Researcher: The target is a DUF4232 domain-containing protein from Streptomyces.
Target sequence: MNYMVLEVNNHAGVDCNMPGFPRLRFDDAQAATPVYEDSKPQAVVTLAPGETAYAAIRTSSADGSGQNGYKATSLEVFLEGSDDSKSVELPGGSVYIDENAQVTYWQSDLSNALD
Starting minibinder sequence: GYYVEVEPLEVDGNYVKLKVRVFDENDLDKELMSKELYVDYKNREVEVDGDYYYSNKLGEVKSVDELIELFKKKLSHQPAQHLLGFLSFKLKKV

Folding the sequences together gives this model.
């Protein structure tokens, strides 16, 4: 299994714009996970209170061709334009990540994130 | 934008409890939201509603007054985007 979905829910009492894509740091990686540019939505996703946005994460190549893979045990998520971060629990405590990892832009529904 | 009030409720060394109130800038009688934050500005951590996030800019803070001004400025533009305690993240396998 080499895909995950990152969900974000807005618990604030105001709308929350979700520009760009989540900047992901697995363990102490020096660079954020590259974005899949073709996933860019036509309009910036805006979450009303209680709404959820989605980003799909490919962690590795499905055919095993990726190089320099490792088992990551932590994930930090940064939002566009902020140096604040939140640790997000990895399913099962760890995930295999390689150089082919990439993340989508924020999407307003799950099916768009998985396309 | 937003009008933001920040009030220190408790100060204990580097740990500061703040009351943050956010108002519509066009109607200052309209409080849009409020939260109590527990801030450890030496460790750059913020706790709100039992959840934690890291804010690197807190490491530049040298006083409670600077902390208050930081939150006022941060939240006046887009409070949900700049206070991660208002967002919940969950990762699922596909």
């Amino acid at each position: 299994m080499n895909y995950m979905v990152l969900e974000v829910n807005n618990h604030a009492g105001v709308d929350c714009n979700m520009p760009g894509f989540p900047r992901l740091r697995f363990d102490d990686a020096q660079a954020a996970t590259p974005v899949y540019e073709d996933s860019k939505p036509q309009a910036v996703v805006t979450l009303a209170p209680g709404e959820t946005a989605y980003a799909a994460i490919r962690t590795s190549s499905a055919d095993g061709s990726g190089q320099n893979g490792y088992k990551a045990t932590s994930l930090e998520v940064f939002l566009e334009g902020s140096d604040d971060s939140k640790s997000v629990e990895l399913p099962g405590g760890s995930v295999y990540i390689d150089e082919n990892a990439q993340v989508t832009y924020w999407q307003s529904d799950l099916s768009n994130a998985l396309d | 934008g937003y009008y933001v009030e920040v009030e220190p409720l408790e100060v204990d060394g580097n740990y500061v409890k703040l009351k943050v109130r956010v108002f519509d800038e066009n109607d200052l009688d309209k409080e849009l939201m409020s939260k109590e934050l527990y801030v450890d500005y030496k460790n750059r951590e913020v706790e709100v509603d039992g959840d934690y996030y890291y804010s690197n800019k807190l490491g530049e803070v040298k006083s409670v007054d600077e902390l208050i001004e930081l939150f006022k400025k941060k939240l006046s533009h887009q409070p949900a985007q700049h206070l991660l305690g208002f967002l919940s993240f969950k990762l699922k396998k596909v």
All the structures here, and every gain or loss in binding, come from computation and not from experiment. The first variant is Q81F/K92R, with one edit in a loop and one in strand 6 of the binder. How does it compare with the start?

Modeller: It outperforms the start in silico, so both edits are carried forward. Binder Q81 touches only target N17, whereas F81 reaches C16, M18, P19, L79 and E80. R92 keeps K92's backbone H-bond with target V5 and its salt bridge with target E7. The wider nonpolar contact of F81 probably helps, but the two edits arrive together and can't be credited separately.

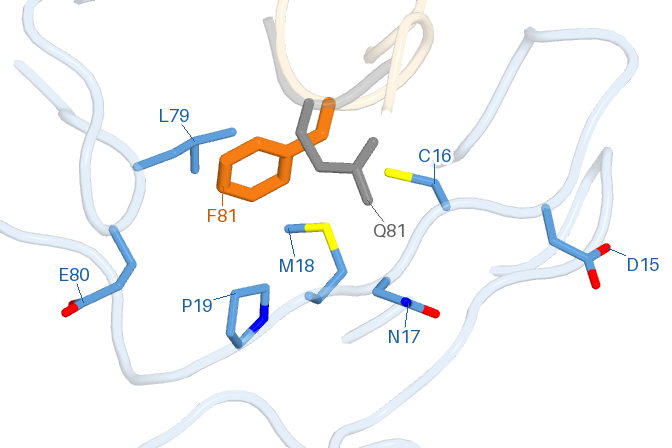
Q81F in close-up, with the old side chain in gray, the new one in orange and target residues including C16, N17, M18, P19 and L79 in blue. In every panel, a dashed line is a polar contact in that particular model; the text follows the consensus of the predictions, so the two can differ.

Researcher: Next is K57R/V94Y, on helix 1 and near the binder's C-terminus. What happens?

Modeller: This variant underperforms the best design so far in silico, so neither edit is kept. V94 sits against target Y3, M4, V5 and L114. Y94 gives up M4 and gains L110, while the backbone H-bond with Y3 survives. At position 57, lysine and arginine alike only graze target D83. A bulkier side chain with a polar hydroxyl may suit this mostly nonpolar spot less well than valine.

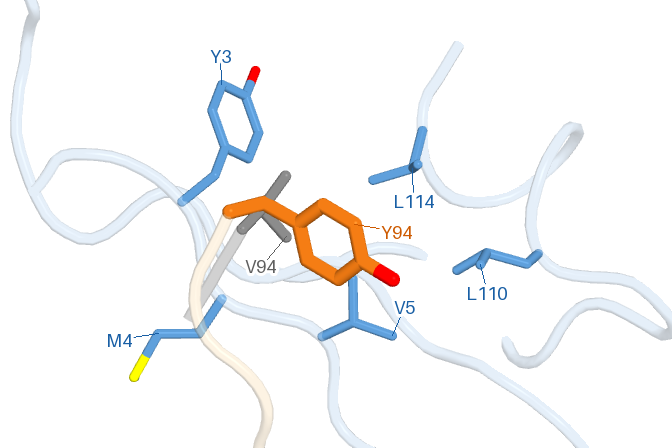
V94Y in close-up, beside target Y3, M4, V5, L110 and L114.

Researcher: And L32M/F86A/F89Y, which touches strand 3, a loop and strand 6?

Modeller: It is predicted to be damaging, and the best design so far stands. F89 lies among target L6, V8, V77, L79, K86 and V88; Y89 loses L6 and L79. A86 keeps the backbone H-bonding with target H11 but no longer touches A12, which F86 does. M32 still meets target V14, as L32 does. Lost nonpolar contact at 86 and 89 is a plausible cause, though the three edits can't be separated.

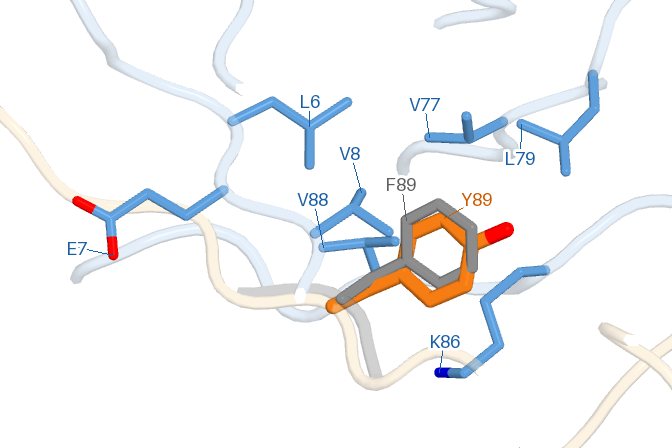
F89Y in close-up, with target L6, V8, V77, L79, K86 and V88.

Researcher: Consider Y53D/Y54S, two neighbours on strand 5. Does the pair hold up?

Modeller: No, it underperforms in silico and is set aside. Y53 leans on target D84 and K86, but D53 makes no lasting contact. Y54 shares a backbone H-bond with target S85, which is missing with S54. The side chain of binder S55 also loses its H-bond to D84. An aspartate placed near the target's acidic D84 may well be repelled.

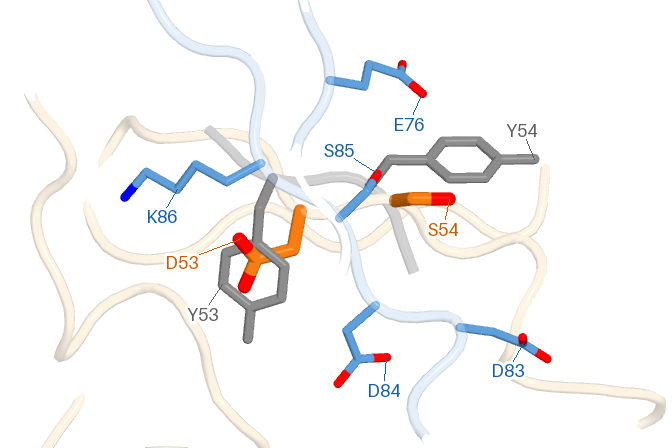
Y53D and Y54S in close-up, with target D83, D84, S85 and K86.

Researcher: Now a single edit, L32D, on strand 3. What does it do?

Modeller: It is predicted to be damaging, and with only one edit the effect belongs to L32D. Both L32 and D32 touch target V14, so the contact list alone doesn't account for the loss. Binder L87 and F89 even pick up target C16 and W106, respectively. The likeliest reason is chemical: a charged side chain is a poor partner for a nonpolar valine.

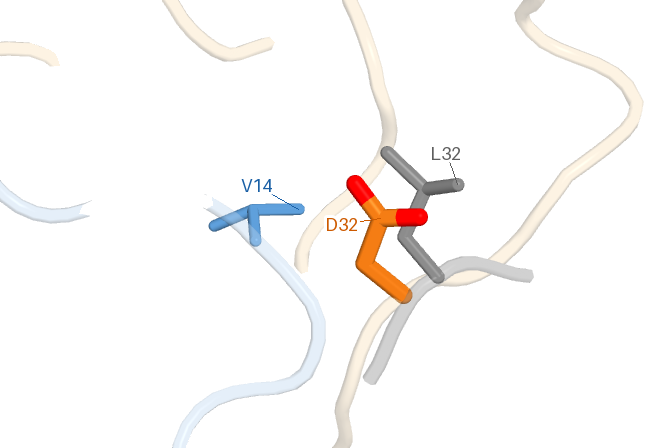
L32D in close-up, facing target V14.

Researcher: What about F86V/K93I, in a loop and on strand 6?

Modeller: The variant underperforms the best design so far in silico, and leucine stays at 32 just as phenylalanine stays at 86. V86 retains F86's contact with target A12 and its backbone H-bonding with H11. I93 keeps K93's contact with target P91 and adds M1. Elsewhere, binder M33 loses A12 and V14, and Y53 loses D84. Valine's smaller size may leave the site by A12 less well filled, but the pairing leaves that open.

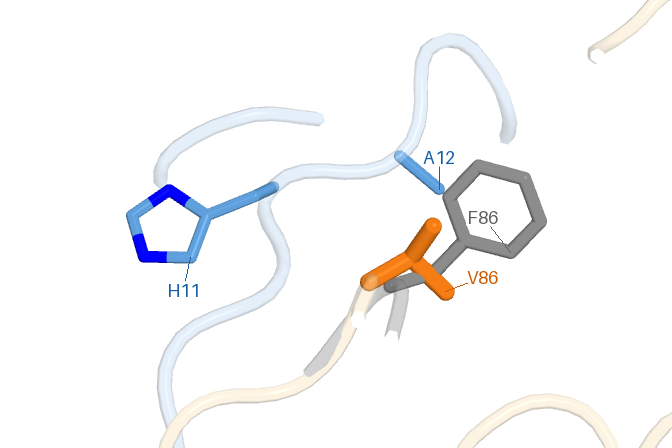
F86V in close-up, with target H11 and A12.

Researcher: Then comes Y53H/N56D/F86E, on strand 5, helix 1 and the same loop. How does it fare?

Modeller: Badly: it is predicted to be strongly damaging. H53 holds on to target K86 but not D84, and D56 loses N56's contact with target D83. E86 keeps the backbone H-bonding with H11, still touches A12, and adds a side-chain H-bond to A12's backbone. Two edits bring in negative charge, one of them close to acidic D83, which may explain part of the drop. No single edit can be blamed.

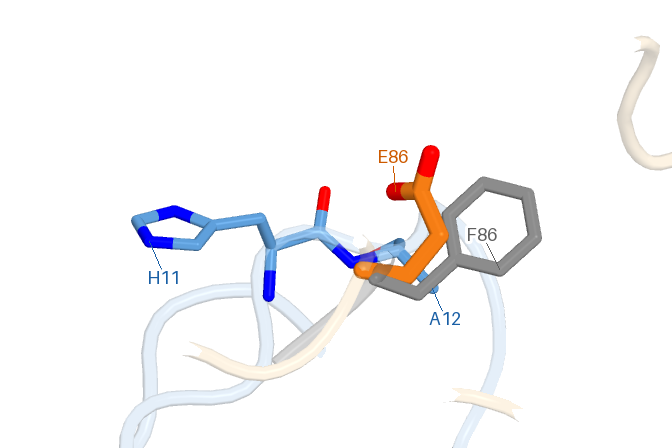
F86E in close-up, with target H11 and A12.

Researcher: H82Y/R92K restores the starting lysine at 92 and changes a loop residue. Is that any better?

Modeller: It underperforms in silico, so R92 and H82 remain. The contacts offer no clear explanation. K92 keeps both the backbone H-bond with target V5 and the salt bridge with E7, and even rests more closely on E7. Residue 82 only skims target D84, whether histidine or tyrosine. Which edit costs more is unknown.

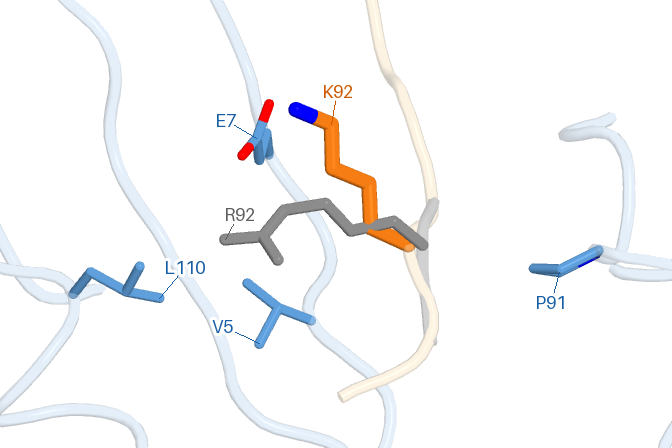
R92K in close-up, with target V5, E7, P91 and L110.

Researcher: Try F81W/R92V/K93L, a loop edit with two on strand 6. What do the predictions say?

Modeller: They put it far behind the best design so far. W81 abandons all of F81's partners, target C16, M18, P19, L79 and E80, and settles by A12 and V14 instead. V92 keeps the backbone H-bond with V5 but not the salt bridge with E7, while L93 adds M4 to the P91 contact. Valine carries no charge to pair with E7, a likely part of the cost, though all three edits are entangled.

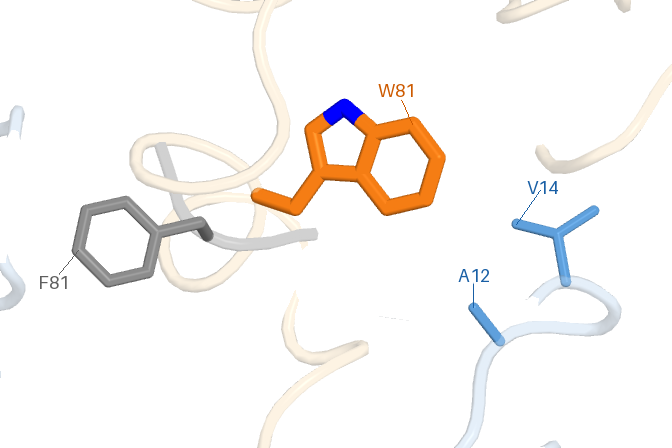
F81W in close-up, with the old binder laid onto the new pose, near target A12 and V14.

Researcher: How about Y54H/F89Q/V94L, spread over strand 5, strand 6 and the C-terminal end?

Modeller: This one is also predicted to be heavily damaging. Of F89's six target partners, L6, V8, V77, L79, K86 and V88, Q89 keeps only V8. L94 loses M4 but keeps Y3, V5 and L114, and H54 preserves the backbone H-bond with S85. A polar glutamine is a poor match for such a nonpolar patch, so F89Q is the leading suspect, though not an isolated one.

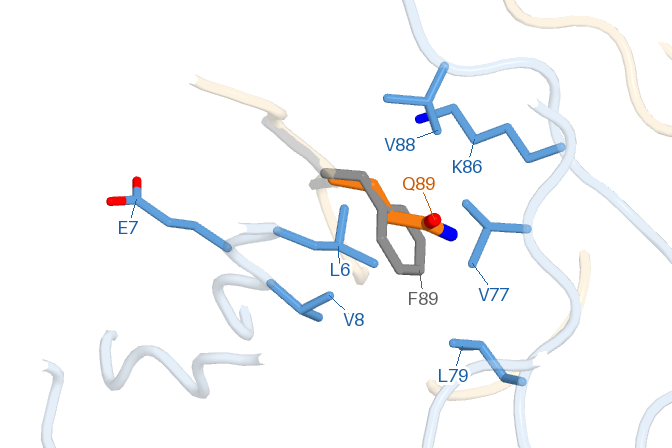
F89Q in close-up, with target L6, V8, V77, L79, K86 and V88.

Researcher: What follows from Y54F/A80G/F86E, on strand 5 and in two loop positions?

Modeller: It underperforms in silico, and none of the three is adopted. F54 keeps the backbone H-bond with target S85. G80 loses A80's contact with target C16. E86 still has backbone H-bonding with H11 and lies against H11 and A12, yet binder M33 loses A12 and V14. Exchanging an aromatic side chain for a charged one at 86 may be unfavorable, but A80G could contribute as well.

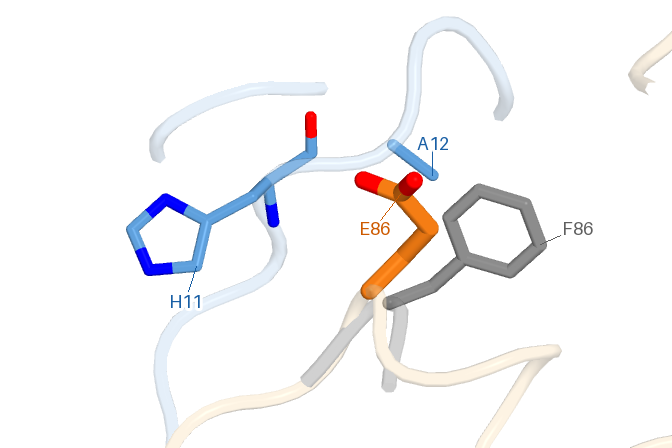
F86E in close-up, in the variant that also carries Y54F and A80G, with target H11 and A12.

Researcher: Next, Y52S/Q78N/K93E, on strand 5, in a loop and on strand 6. Where does that land?

Modeller: It is predicted to be advantageous, and all three edits join the best design so far. N78 keeps Q78's side-chain H-bond to the backbone of target N17 and also rests against that residue. E93 touches P91 just as K93 does, and position 52 has only a fleeting contact with target K86 either way. Binder M33 gains G13 and F89 gains W106. These changes are modest, and they don't show which edit matters most.

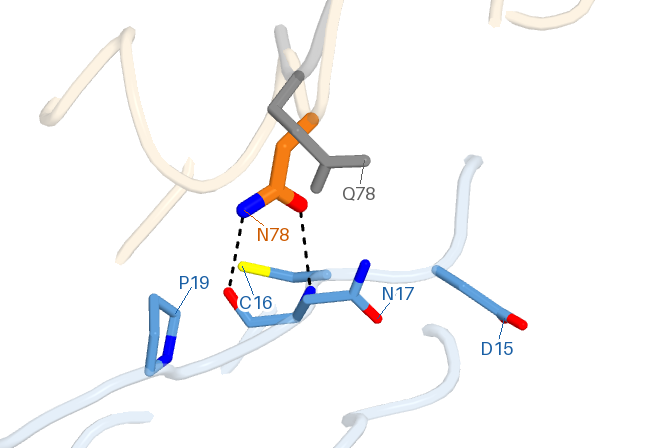
Q78N in close-up, with target D15, C16, N17 and P19.

Researcher: From that new best, take Y2H/L32V/L87V, in a loop and on strands 3 and 6. Does it help?

Modeller: No, the trio underperforms in silico. L87 touches target V8 and N10, and its backbone H-bonds to K86; V87 keeps only V8. H2 has a much weaker hold on V14 than Y2, while V32 still reaches it. Two of the edits shorten a nonpolar side chain, which may reduce the buried surface, but their separate effects are unknown.

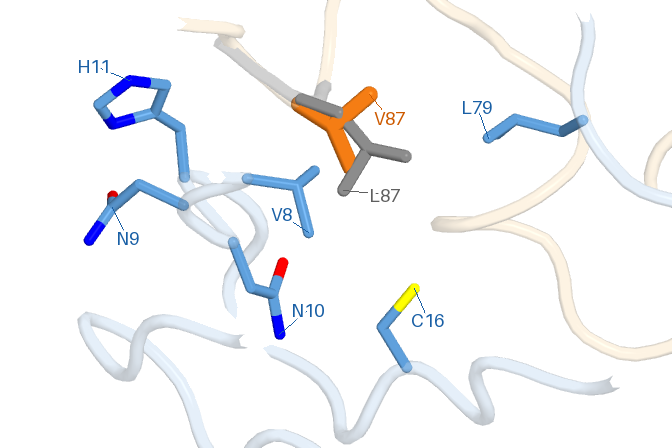
L87V in close-up, with target V8, N9, N10 and C16.

Researcher: F86K stands alone. How does lysine do there?

Modeller: It is predicted to be severely damaging, and here the effect is isolated. Yet the contacts don't look poor: the new lysine keeps the backbone H-bonding with target H11, extends it to A12, and touches both residues. The one recorded loss is binder M33's contact with G13. The inference is that a charged, flexible chain is a poor replacement for a nonpolar aromatic ring beside A12.

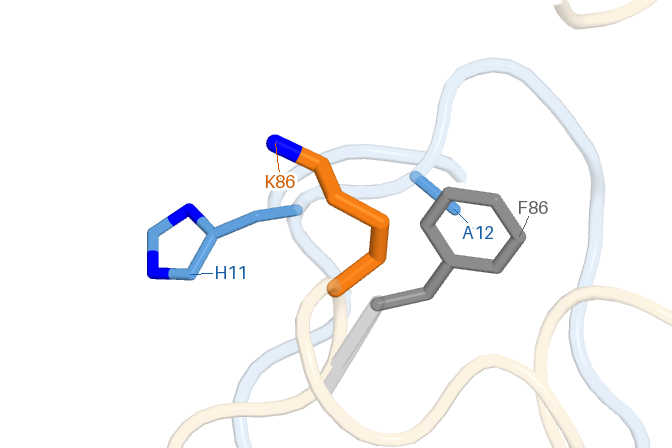
F86K in close-up, with target H11 and A12.

Researcher: Another single edit, L84I, swaps one nonpolar loop residue for another. Does it change much?

Modeller: It outperforms the best design so far in silico and is carried forward. I84 keeps target L79 and S85 but gives up D84 and the backbone H-bond to K86 that L84 makes. In exchange, binder D49 gains an H-bond to target H11 and P79 reaches V14, while M33 loses V14 and F81 loses C16. The D49 link may repay the losses, though the contacts don't settle it.

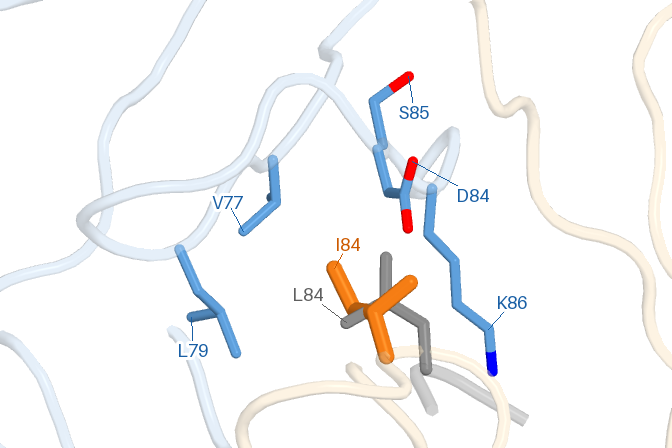
L84I in close-up, with target L79, D84, S85 and K86.

Researcher: L91I makes a similar swap on strand 6. Same effect?

Modeller: No, it is predicted to be tolerated, about level with the best design so far, so L91 stays. Both side chains touch target M4, L6 and P91; isoleucine trades L90 for L75. The two are equally nonpolar and alike in size, which fits the lack of change.

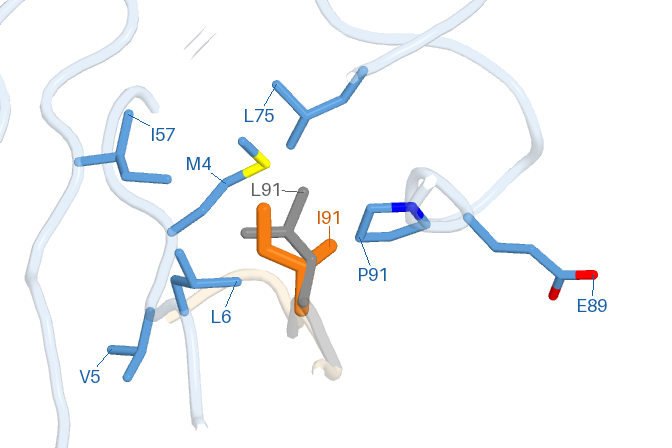
L91I in close-up, with target M4, L6, L75 and P91.

Researcher: And D51S/Y54N/S88F, two edits on strand 5 and one on strand 6?

Modeller: Together they make little difference in silico, and they are not carried forward. S51 replaces D51's salt bridge with target K86 by an H-bond. N54 keeps the backbone H-bond with S85. F88 keeps the backbone H-bonding with N9 but exchanges S88's H-bond to H11 for plain contact. Small gains and losses may cancel, so the result doesn't prove each edit harmless by itself.

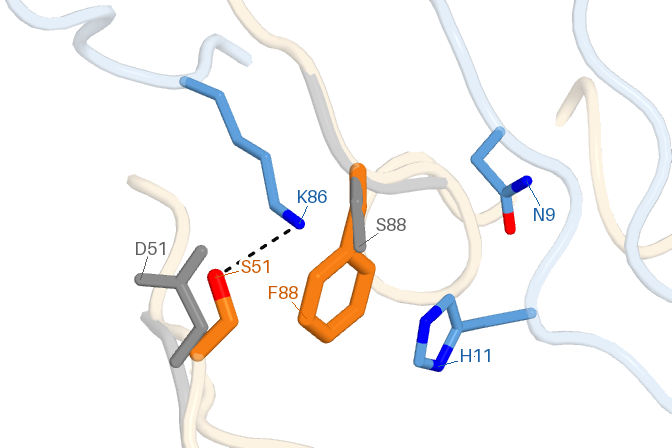
D51S and S88F in close-up, with target N9, H11 and K86.

Researcher: What does N78L/F86M/L87M do, with two loop edits and one on strand 6?

Modeller: It is predicted to be damaging. L78 loses N78's side-chain H-bond to the backbone of target N17 and has only loose contact with V14, D15 and C16. M86 still lies against A12 and keeps its H-bonding with H11, and M87 adds C16 to L87's contacts. Leucine's side chain can't form an H-bond, so N78L may be costly, but the other two edits share the doubt.

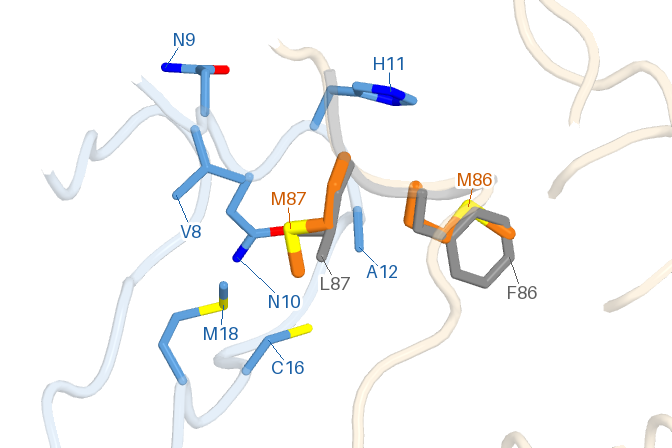
F86M and L87M in close-up, with target V8, N10, H11, A12, C16 and M18.

Researcher: Then K35N/K74R/F86N, on strand 3, helix 2 and the loop?

Modeller: It underperforms the best design so far in silico. The side chain of K35 H-bonds to the backbone of target H11, and N35 makes no stable contact. R74 preserves K74's salt bridge with D84. N86 still touches A12 but has less backbone H-bonding with H11, and binder D49 loses H11 altogether. Asparagine is shorter than lysine, which may explain the loss at 35; the share due to F86N is unclear.

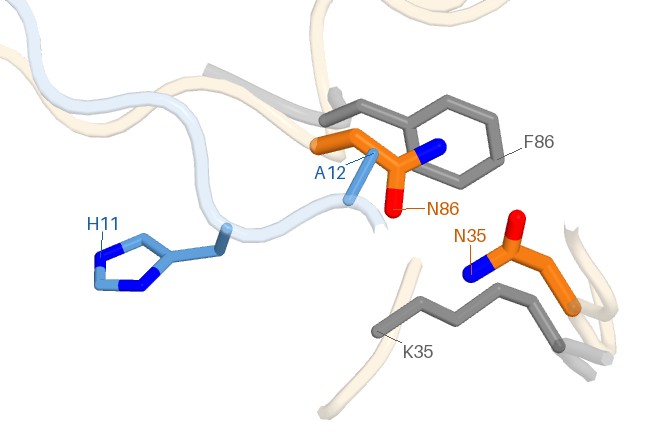
K35N and F86N in close-up, with target H11 and A12.

Researcher: Which design stands as the overall best, and what separates it from the start?

Modeller: It is the one with Q81F, K92R, Y52S, Q78N, K93E and L84I, predicted to be far better than the start. Only L84I has its benefit isolated.
Best design sequence: GYYVEVEPLEVDGNYVKLKVRVFDENDLDKELMSKELYVDYKNREVEVDGDSYYSNKLGEVKSVDELIELFKKKLSHNPAFHLIGFLSFKLREV

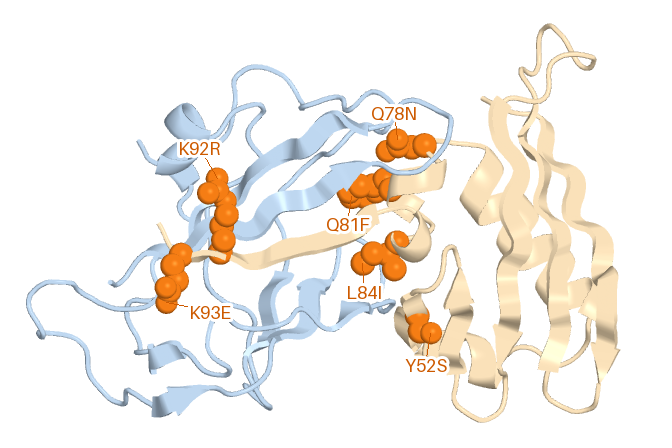
The whole final complex, with the target in pale blue, the binder in pale orange and the side chains that differ from the start as orange spheres.

Researcher: So what does this target want from a binder?

Modeller: The predictions favor a nonpolar core with charges only where they find a partner. Position 86, beside target A12, is the clearest case. Every replacement of F86 appears in a losing variant, and lysine fails alone, even though backbone H-bonding with H11 persists each time. Keep the phenylalanine.

At 89, phenylalanine suits the patch around L6, V8, V77 and V88; tyrosine and glutamine both appear in losing combinations. At 81, phenylalanine looks better than glutamine or tryptophan, though no variant isolates it. Position 32 should stay nonpolar against V14, since aspartate alone is damaging. Isoleucine is favored at 84, while 91 accepts leucine or isoleucine. Leucine at 87 and valine at 94 are the safer choices, on mixed evidence.

For polar contacts, a positive charge at 92 can pair with E7, and arginine is the version in the best design. K74 pairs with D84, K35 reaches the backbone of H11, and N78 does the same for N17. D51 pairs with K86, though serine is tolerated there alongside other edits.

Avoid charge at 86 or 32, and be wary of new acids at 53 and 56, near D83 and D84. A preserved contact is no guarantee either: several losing variants keep most of theirs.